# Fitting a nanobody to a secreted shrimp protein

How does a binder cover greasy side chains without stranding the polar groups between them? That is the problem posed by this site of helices and loops on a secreted protein from Caridea, possibly a single domain of it. All structures and binding effects here are computed, not measured.

Target: MKPATLFVVFLCLMGASAQRRRTLESYFDSRKNIEKLIDCFVGVQACTAVEQKIKDQAIATMSNFGQCPVTHCKTQKEREDMQKSMQLLQTKYPDLWNRLVGALILGIDFGRK

Starting nanobody: EVQLAESGGGLVEPGGSLRLSCAASGRNVDFLLMGWGRQAPGKQRELVATIRSDGPTKYVDSVKGRFTISRDNAKNTVYLQMNSLKPEDTAVYYCNAFYRLRGIIRPGSWGQGTQVTVSS

In silico complex, binder last:
Amino acid sequence: MKPATLFVVFLCLMGASAQRRRTLESYFDSRKNIEKLIDCFVGVQACTAVEQKIKDQAIATMSNFGQCPVTHCKTQKEREDMQKSMQLLQTKYPDLWNRLVGALILGIDFGRK
Amino acid sequence: EVQLAESGGGLVEPGGSLRLSCAASGRNVDFLLMGWGRQAPGKQRELVATIRSDGPTKYVDSVKGRFTISRDNAKNTVYLQMNSLKPEDTAVYYCNAFYRLRGIIRPGSWGQGTQVTVSS
């Protein structure tokens, strides 16, 4: 999961319910939403404080080969949501996933000129 | 389709040394990052060291200066040279990788692990 992105989406919608638990999947329906988040992660634009927390969690998860450590994901829900978010990103937008991991973990520039 | 096999663990006295190996295999796979984690009984697995295919390494602070990660790209094998071993290094050591397959960078799965026991 991308908790700060999901938190921002949830905060904007002002409610949690069983239908809102599926909001994670629906957030990934918008390529633009994901691109904006990744742009802040890789430094193309500034991250909000909430986005920075999610960036830190994502880096910790990718650096730990897909498992978010308890130092960054203190609840089981945070760990499960991060795992699902990374799985969704890899499945739906493999090019954006490659850009994220390449830039932040592997030192590979997948940017455009 | 990606397989990782750890070896080289054993029983050693404090101050001793061990060298761990992790052989990675997979058809048409680029291993971009390889690394080691360890898990002591009752504790969460922690990252120990990583090495990128282009050379840069990282270490957790508790092993800096004592452990050295290296790789042989021709064999897709990563090594962990462990010197000045301490009882707190006792754990099962696992390896893992990020790899590219068919254009997608994927995290691997942790291997079976190899036991390292540092005991007087």

Numbering is sequential along each chain, with no antibody scheme. Every replacement is in the binder.

## Around the target's F65

Binder F98, in CDR3, rests against target M62, F65 and V101. Does F98→L change anything?

Prediction: The mutant ranks about level, so the start remains the running best. Leucine keeps only target F65, but new contacts elsewhere, including a hydrogen bond to target Q67, may compensate.

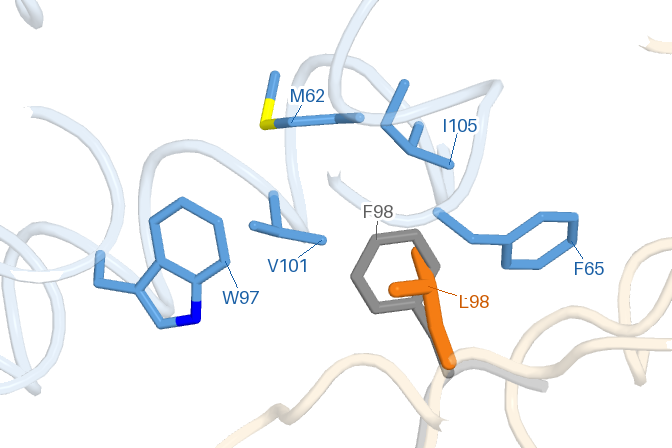
F98→L with target M62, F65, W97, V101 and I105; old side chains are gray, new ones orange and target residues blue. The close-ups each come from a single predicted structure, whose polar contacts are dashed; the text follows the consensus of the predictions, so the two can differ.

In CDR2, T50 touches target F65, while the backbone of CDR3's G103 hydrogen-bonds to target N98. What do T50→D and G103→N do together?

Prediction: Predicted affinity rises, and both are carried forward. D50 has no steady contact, N103 keeps the backbone bond, and binder P107 now meets target F65. Neither replacement can be credited alone.

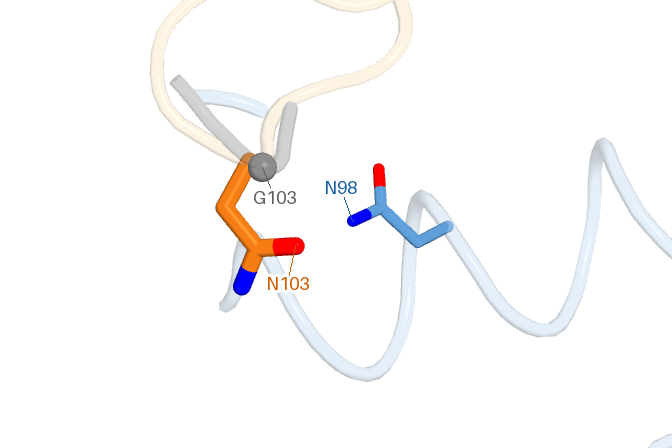
G103→N with target N98.

## CDR1 and its neighbors

Binder L33 lies against target F65 and L106. How does the larger ring of L33→F fare?

Prediction: It ranks far worse, although it keeps both partners and adds target I105. The contacts do not explain this, though crowding is possible.

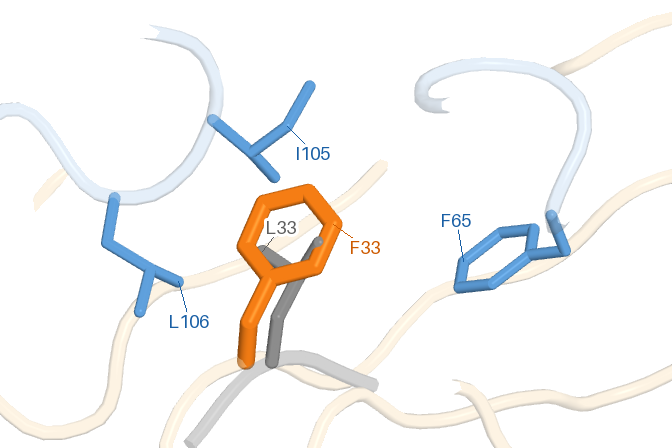
L33→F with target F65, I105 and L106.

Like L33, CDR3's N96 touches target F65. What about pairing L33→G with N96→D?

Prediction: The mutant is far inferior by the score, with no reliable docking. Lost hydrophobic surface or a charge beside the target's ring could be responsible.

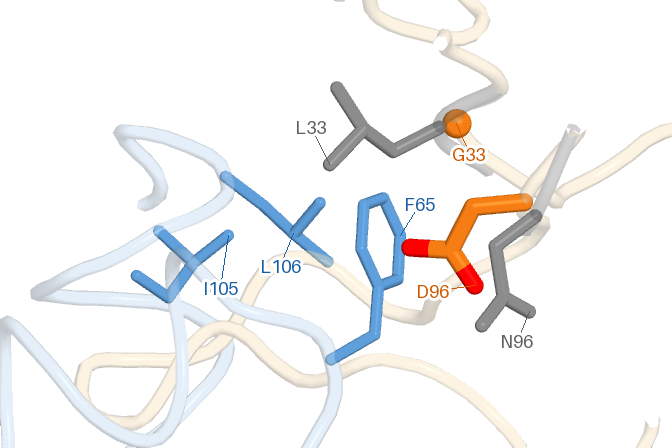
L33→G and N96→D, laid onto the earlier pose, with target F65, I105 and L106.

## The CDR3 loop

Binder I105 leans on target N98, and its backbone hydrogen-bonds to target W97 and N98. What follows from I105→N?

Prediction: Predicted affinity falls sharply, and the pose becomes uncertain. Asparagine has the same backbone groups, so the nonpolar side chain probably helps seat the loop.

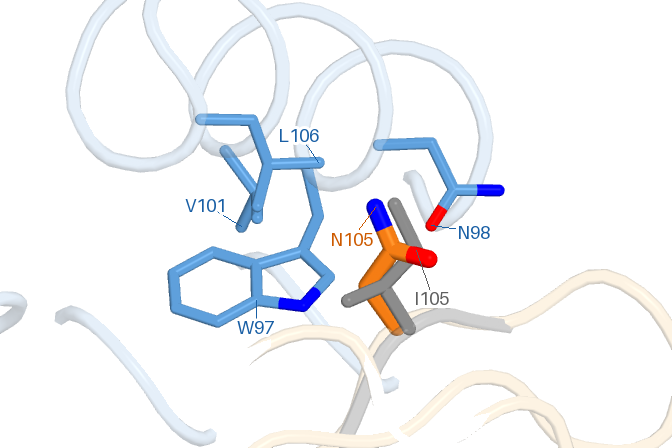
I105→N with target W97, N98, V101 and L106.

Binder P107 sits against target F65. Where does P107→S leave the design?

Prediction: This mutant is predicted to bind more tightly and becomes the running best. Serine makes no lasting contact, but framework Q44 and L47 gain hydrogen bonds to target C68 and N64, while R45 loses one to target Q67. Removing proline's constraint may let the binder settle differently.

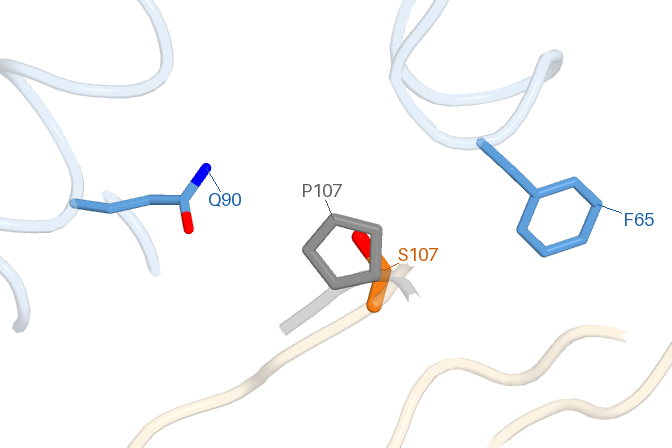
P107→S with target F65 and Q90.

## Beside the target's L106

CDR2's R52 lies along target L106 and hydrogen-bonds to its backbone. Can R52→Y do that job?

Prediction: It ranks far worse. Tyrosine still touches L106, but bonds to the backbone of target I105 instead, and binder L33 and F98 lose target F65. The rigid ring may shift the surrounding packing.

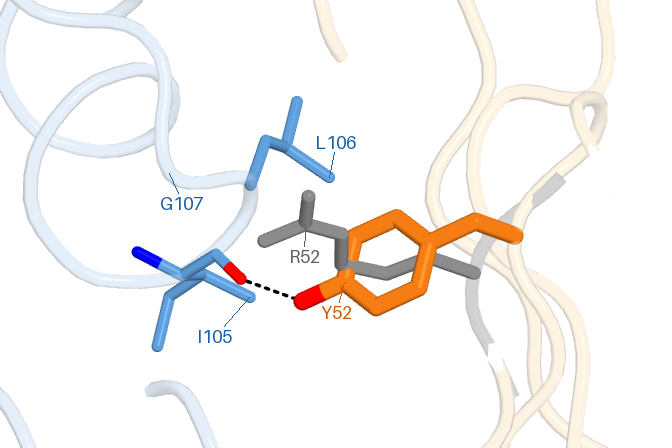
R52→Y with target I105, L106 and G107.

CDR1's L32 shares target L106 with binder R52. What happens with L32→F and R52→A combined?

Prediction: Predicted affinity is much lower, and no convincing pose emerges. Alanine cannot supply arginine's reach or hydrogen bond, but the new ring could also be at fault.

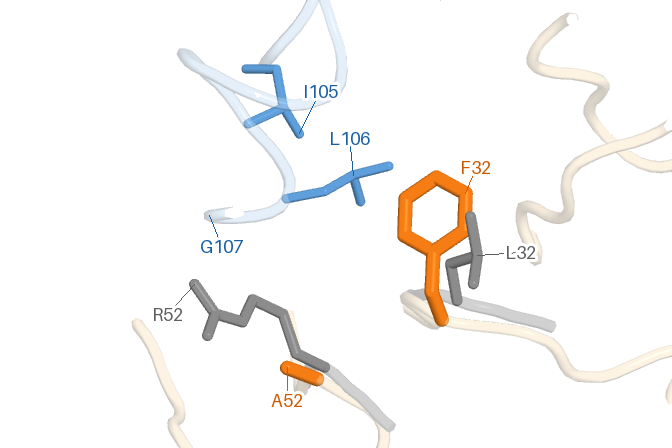
L32→F and R52→A, laid onto the earlier pose, with target I105, L106 and G107.

## The hydrophobic patch

In the running best, binder F98 touches target I105 as well as M62, F65 and V101. How does F98→L fare in this setting?

Prediction: This time it ranks worse. Leucine again keeps only target F65, and binder L33 loses target L106. The ring now has more to give up, which may be why the same replacement costs more.

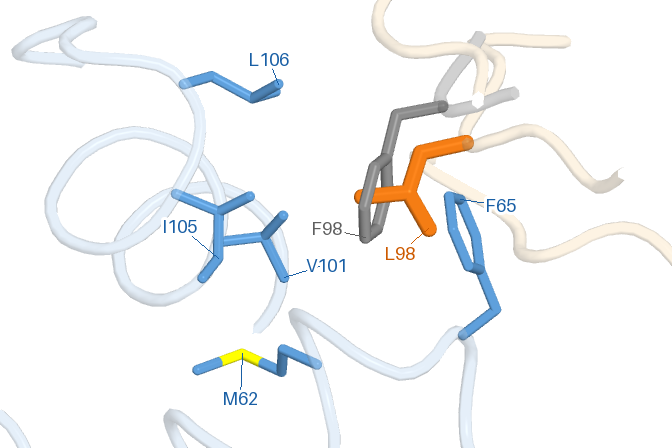
F98→L with target M62, F65, V101, I105 and L106.

Binder L32 presses on target L106. Does its isomer, through L32→I, behave the same way?

Prediction: The mutant is predicted to bind far more weakly. Isoleucine keeps that contact, but binder L33, R52 and F98 each lose packing. Branching nearer the backbone may disturb these neighbors.

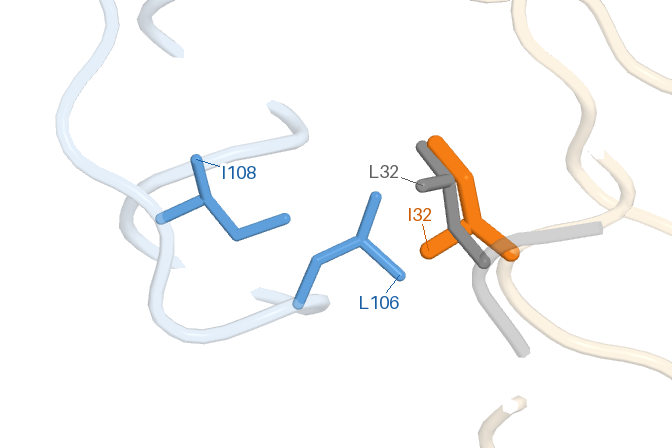
L32→I with target L106 and I108.

Binder I105 now nestles among target N98, V101, L106 and F110, with its backbone bonds intact. What does I105→E bring?

Prediction: Predicted affinity drops steeply, and the binder has no dependable placement. Burying a carboxylate among mostly greasy residues is probably costly.

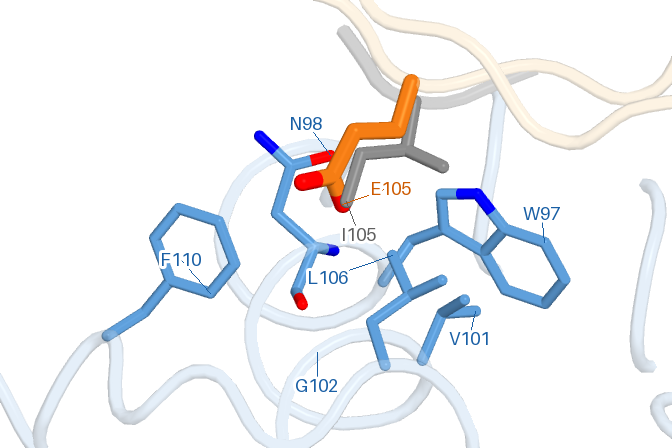
I105→E, laid onto the earlier pose, with target W97, N98, V101, G102, L106 and F110.

## CDR3 across the target's helices

Binder F98 still spans target M62, F65, V101 and I105. What does a hydroxyl, added by F98→Y, do there?

Prediction: The mutant is superior by the score and becomes the running best. Tyrosine keeps those partners, adds target L106 and hydrogen-bonds to the backbone of target M62. Elsewhere, binder L32 reaches target I108 and binder K58 bonds to target S63. The hydroxyl likely anchors a ring that already fits.

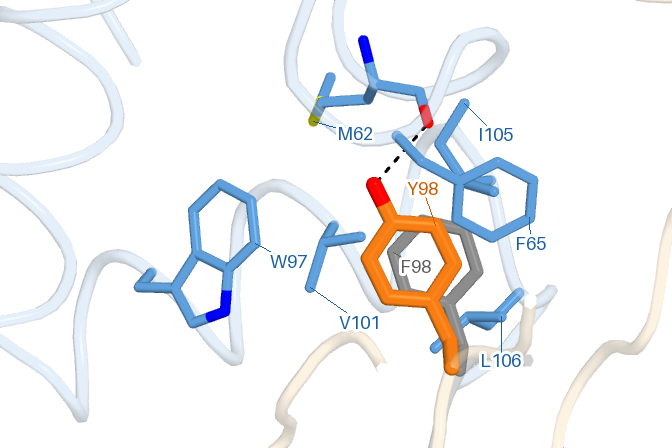
F98→Y with target M62, F65, W97, V101, I105 and L106.

Binder Y98 thus combines broad packing with a bond to target M62. Can Y98→T, which also offers a hydroxyl, stand in?

Prediction: It ranks far worse. Threonine only grazes target V101 and L106, and is probably too short to cover the patch or reach M62.

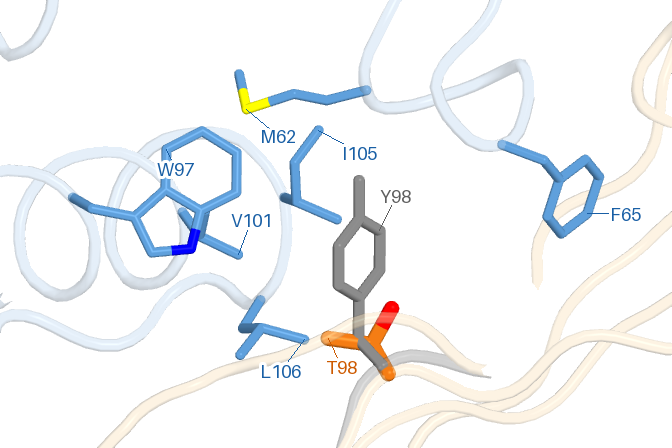
Y98→T with target M62, F65, W97, V101, I105 and L106.

Binder R100 just brushes target F110. Does R100→Y make a difference?

Prediction: Predicted affinity is about unchanged, so arginine stays. Tyrosine does settle against target F110, but this contact, perhaps peripheral, seems to add little.

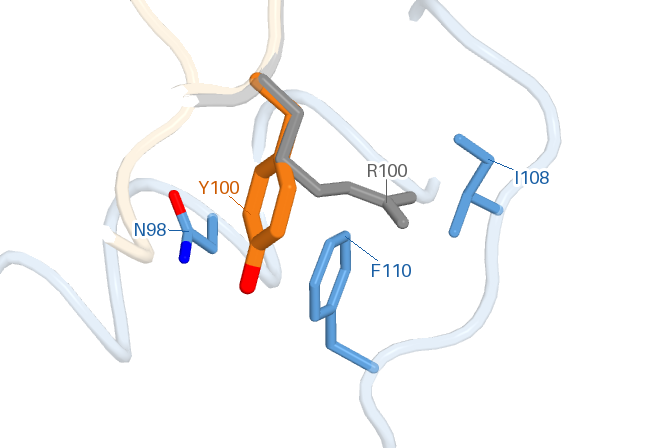
R100→Y with target N98, I108 and F110.

Most of what binder Y98 touches, including target M62, F65 and V101, is nonpolar. How does the purely nonpolar side chain of Y98→V compare?

Prediction: Much weaker binding is expected. Valine reaches only target L106, and binder L32 and L33 lose contacts too. Hydrophobicity without reach appears insufficient.

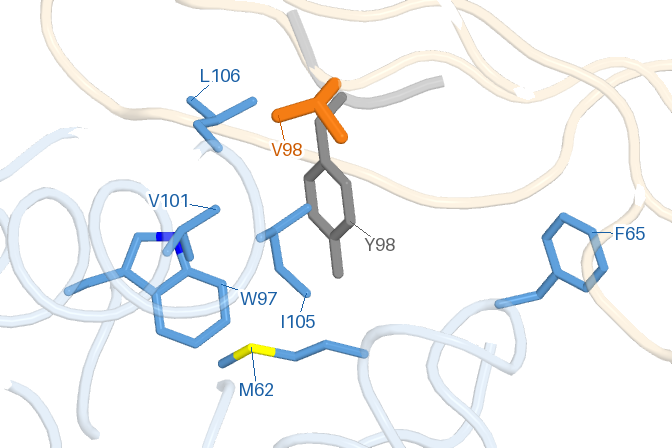
Y98→V with target M62, F65, W97, V101, I105 and L106.

Binder I105 remains against target N98, V101, L106 and F110. What of a long, positively charged side chain, I105→R?

Prediction: The mutant ranks far worse and finds no trustworthy pose. Together with asparagine and glutamate, this suggests that the spot disfavors polar side chains whatever their charge.

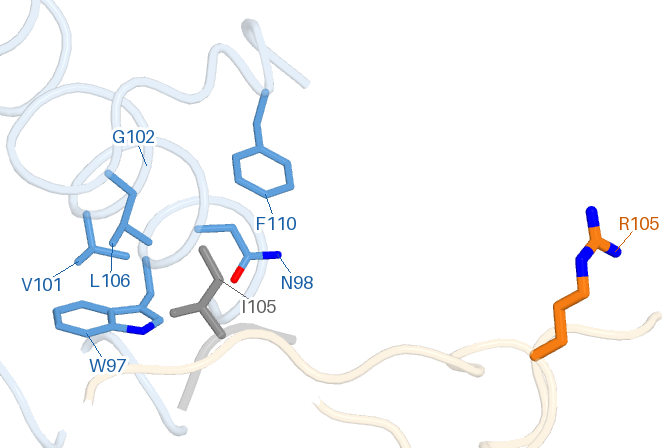
I105→R, laid onto the earlier pose, with target W97, N98, V101, G102, L106 and F110.

## What this target wants

The best design overall carries T50→D, F98→Y, G103→N and P107→S. It ranks far better than the start, and its interface is confidently predicted.

Final nanobody: EVQLAESGGGLVEPGGSLRLSCAASGRNVDFLLMGWGRQAPGKQRELVADIRSDGPTKYVDSVKGRFTISRDNAKNTVYLQMNSLKPEDTAVYYCNAYYRLRNIIRSGSWGQGTQVTVSS

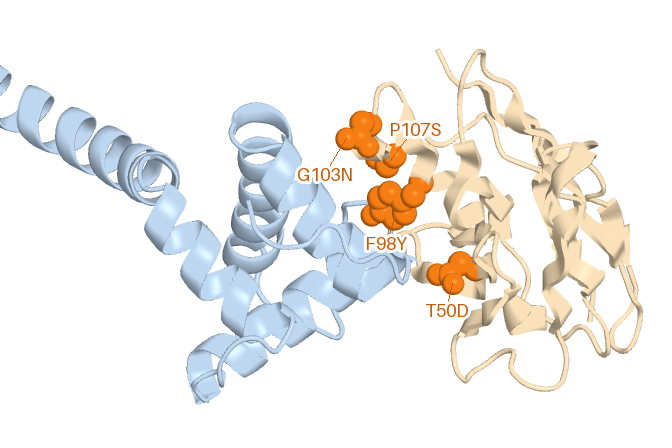
The final complex, with the target pale blue, the binder pale orange and side chains that differ from the start as orange spheres.

The predictions favor close, shape-matched cover of the hydrophobic surface around target M62, F65, V101 and L106. Binder position 98 does best with an aromatic ring, especially tyrosine, which also bonds to the target's backbone. Binder position 105 favors nonpolar isoleucine, with its own backbone bonded to target W97 and N98. Leucines at binder 32 and 33 and arginine at 52 complete the cover of target L106.

Around this core, the predictions favor serine over proline at binder 107, and D50 with N103 as a pair. Binder Q44, R45, L47 and K58 supply hydrogen bonds along the target's stretch from S63 to V70.

They argue against short side chains at binder 98, polar or charged ones at 105, isoleucine at 32, and rings at 33 or 52. An added contact does not by itself raise predicted affinity, so judge each replacement also by what its neighbors keep.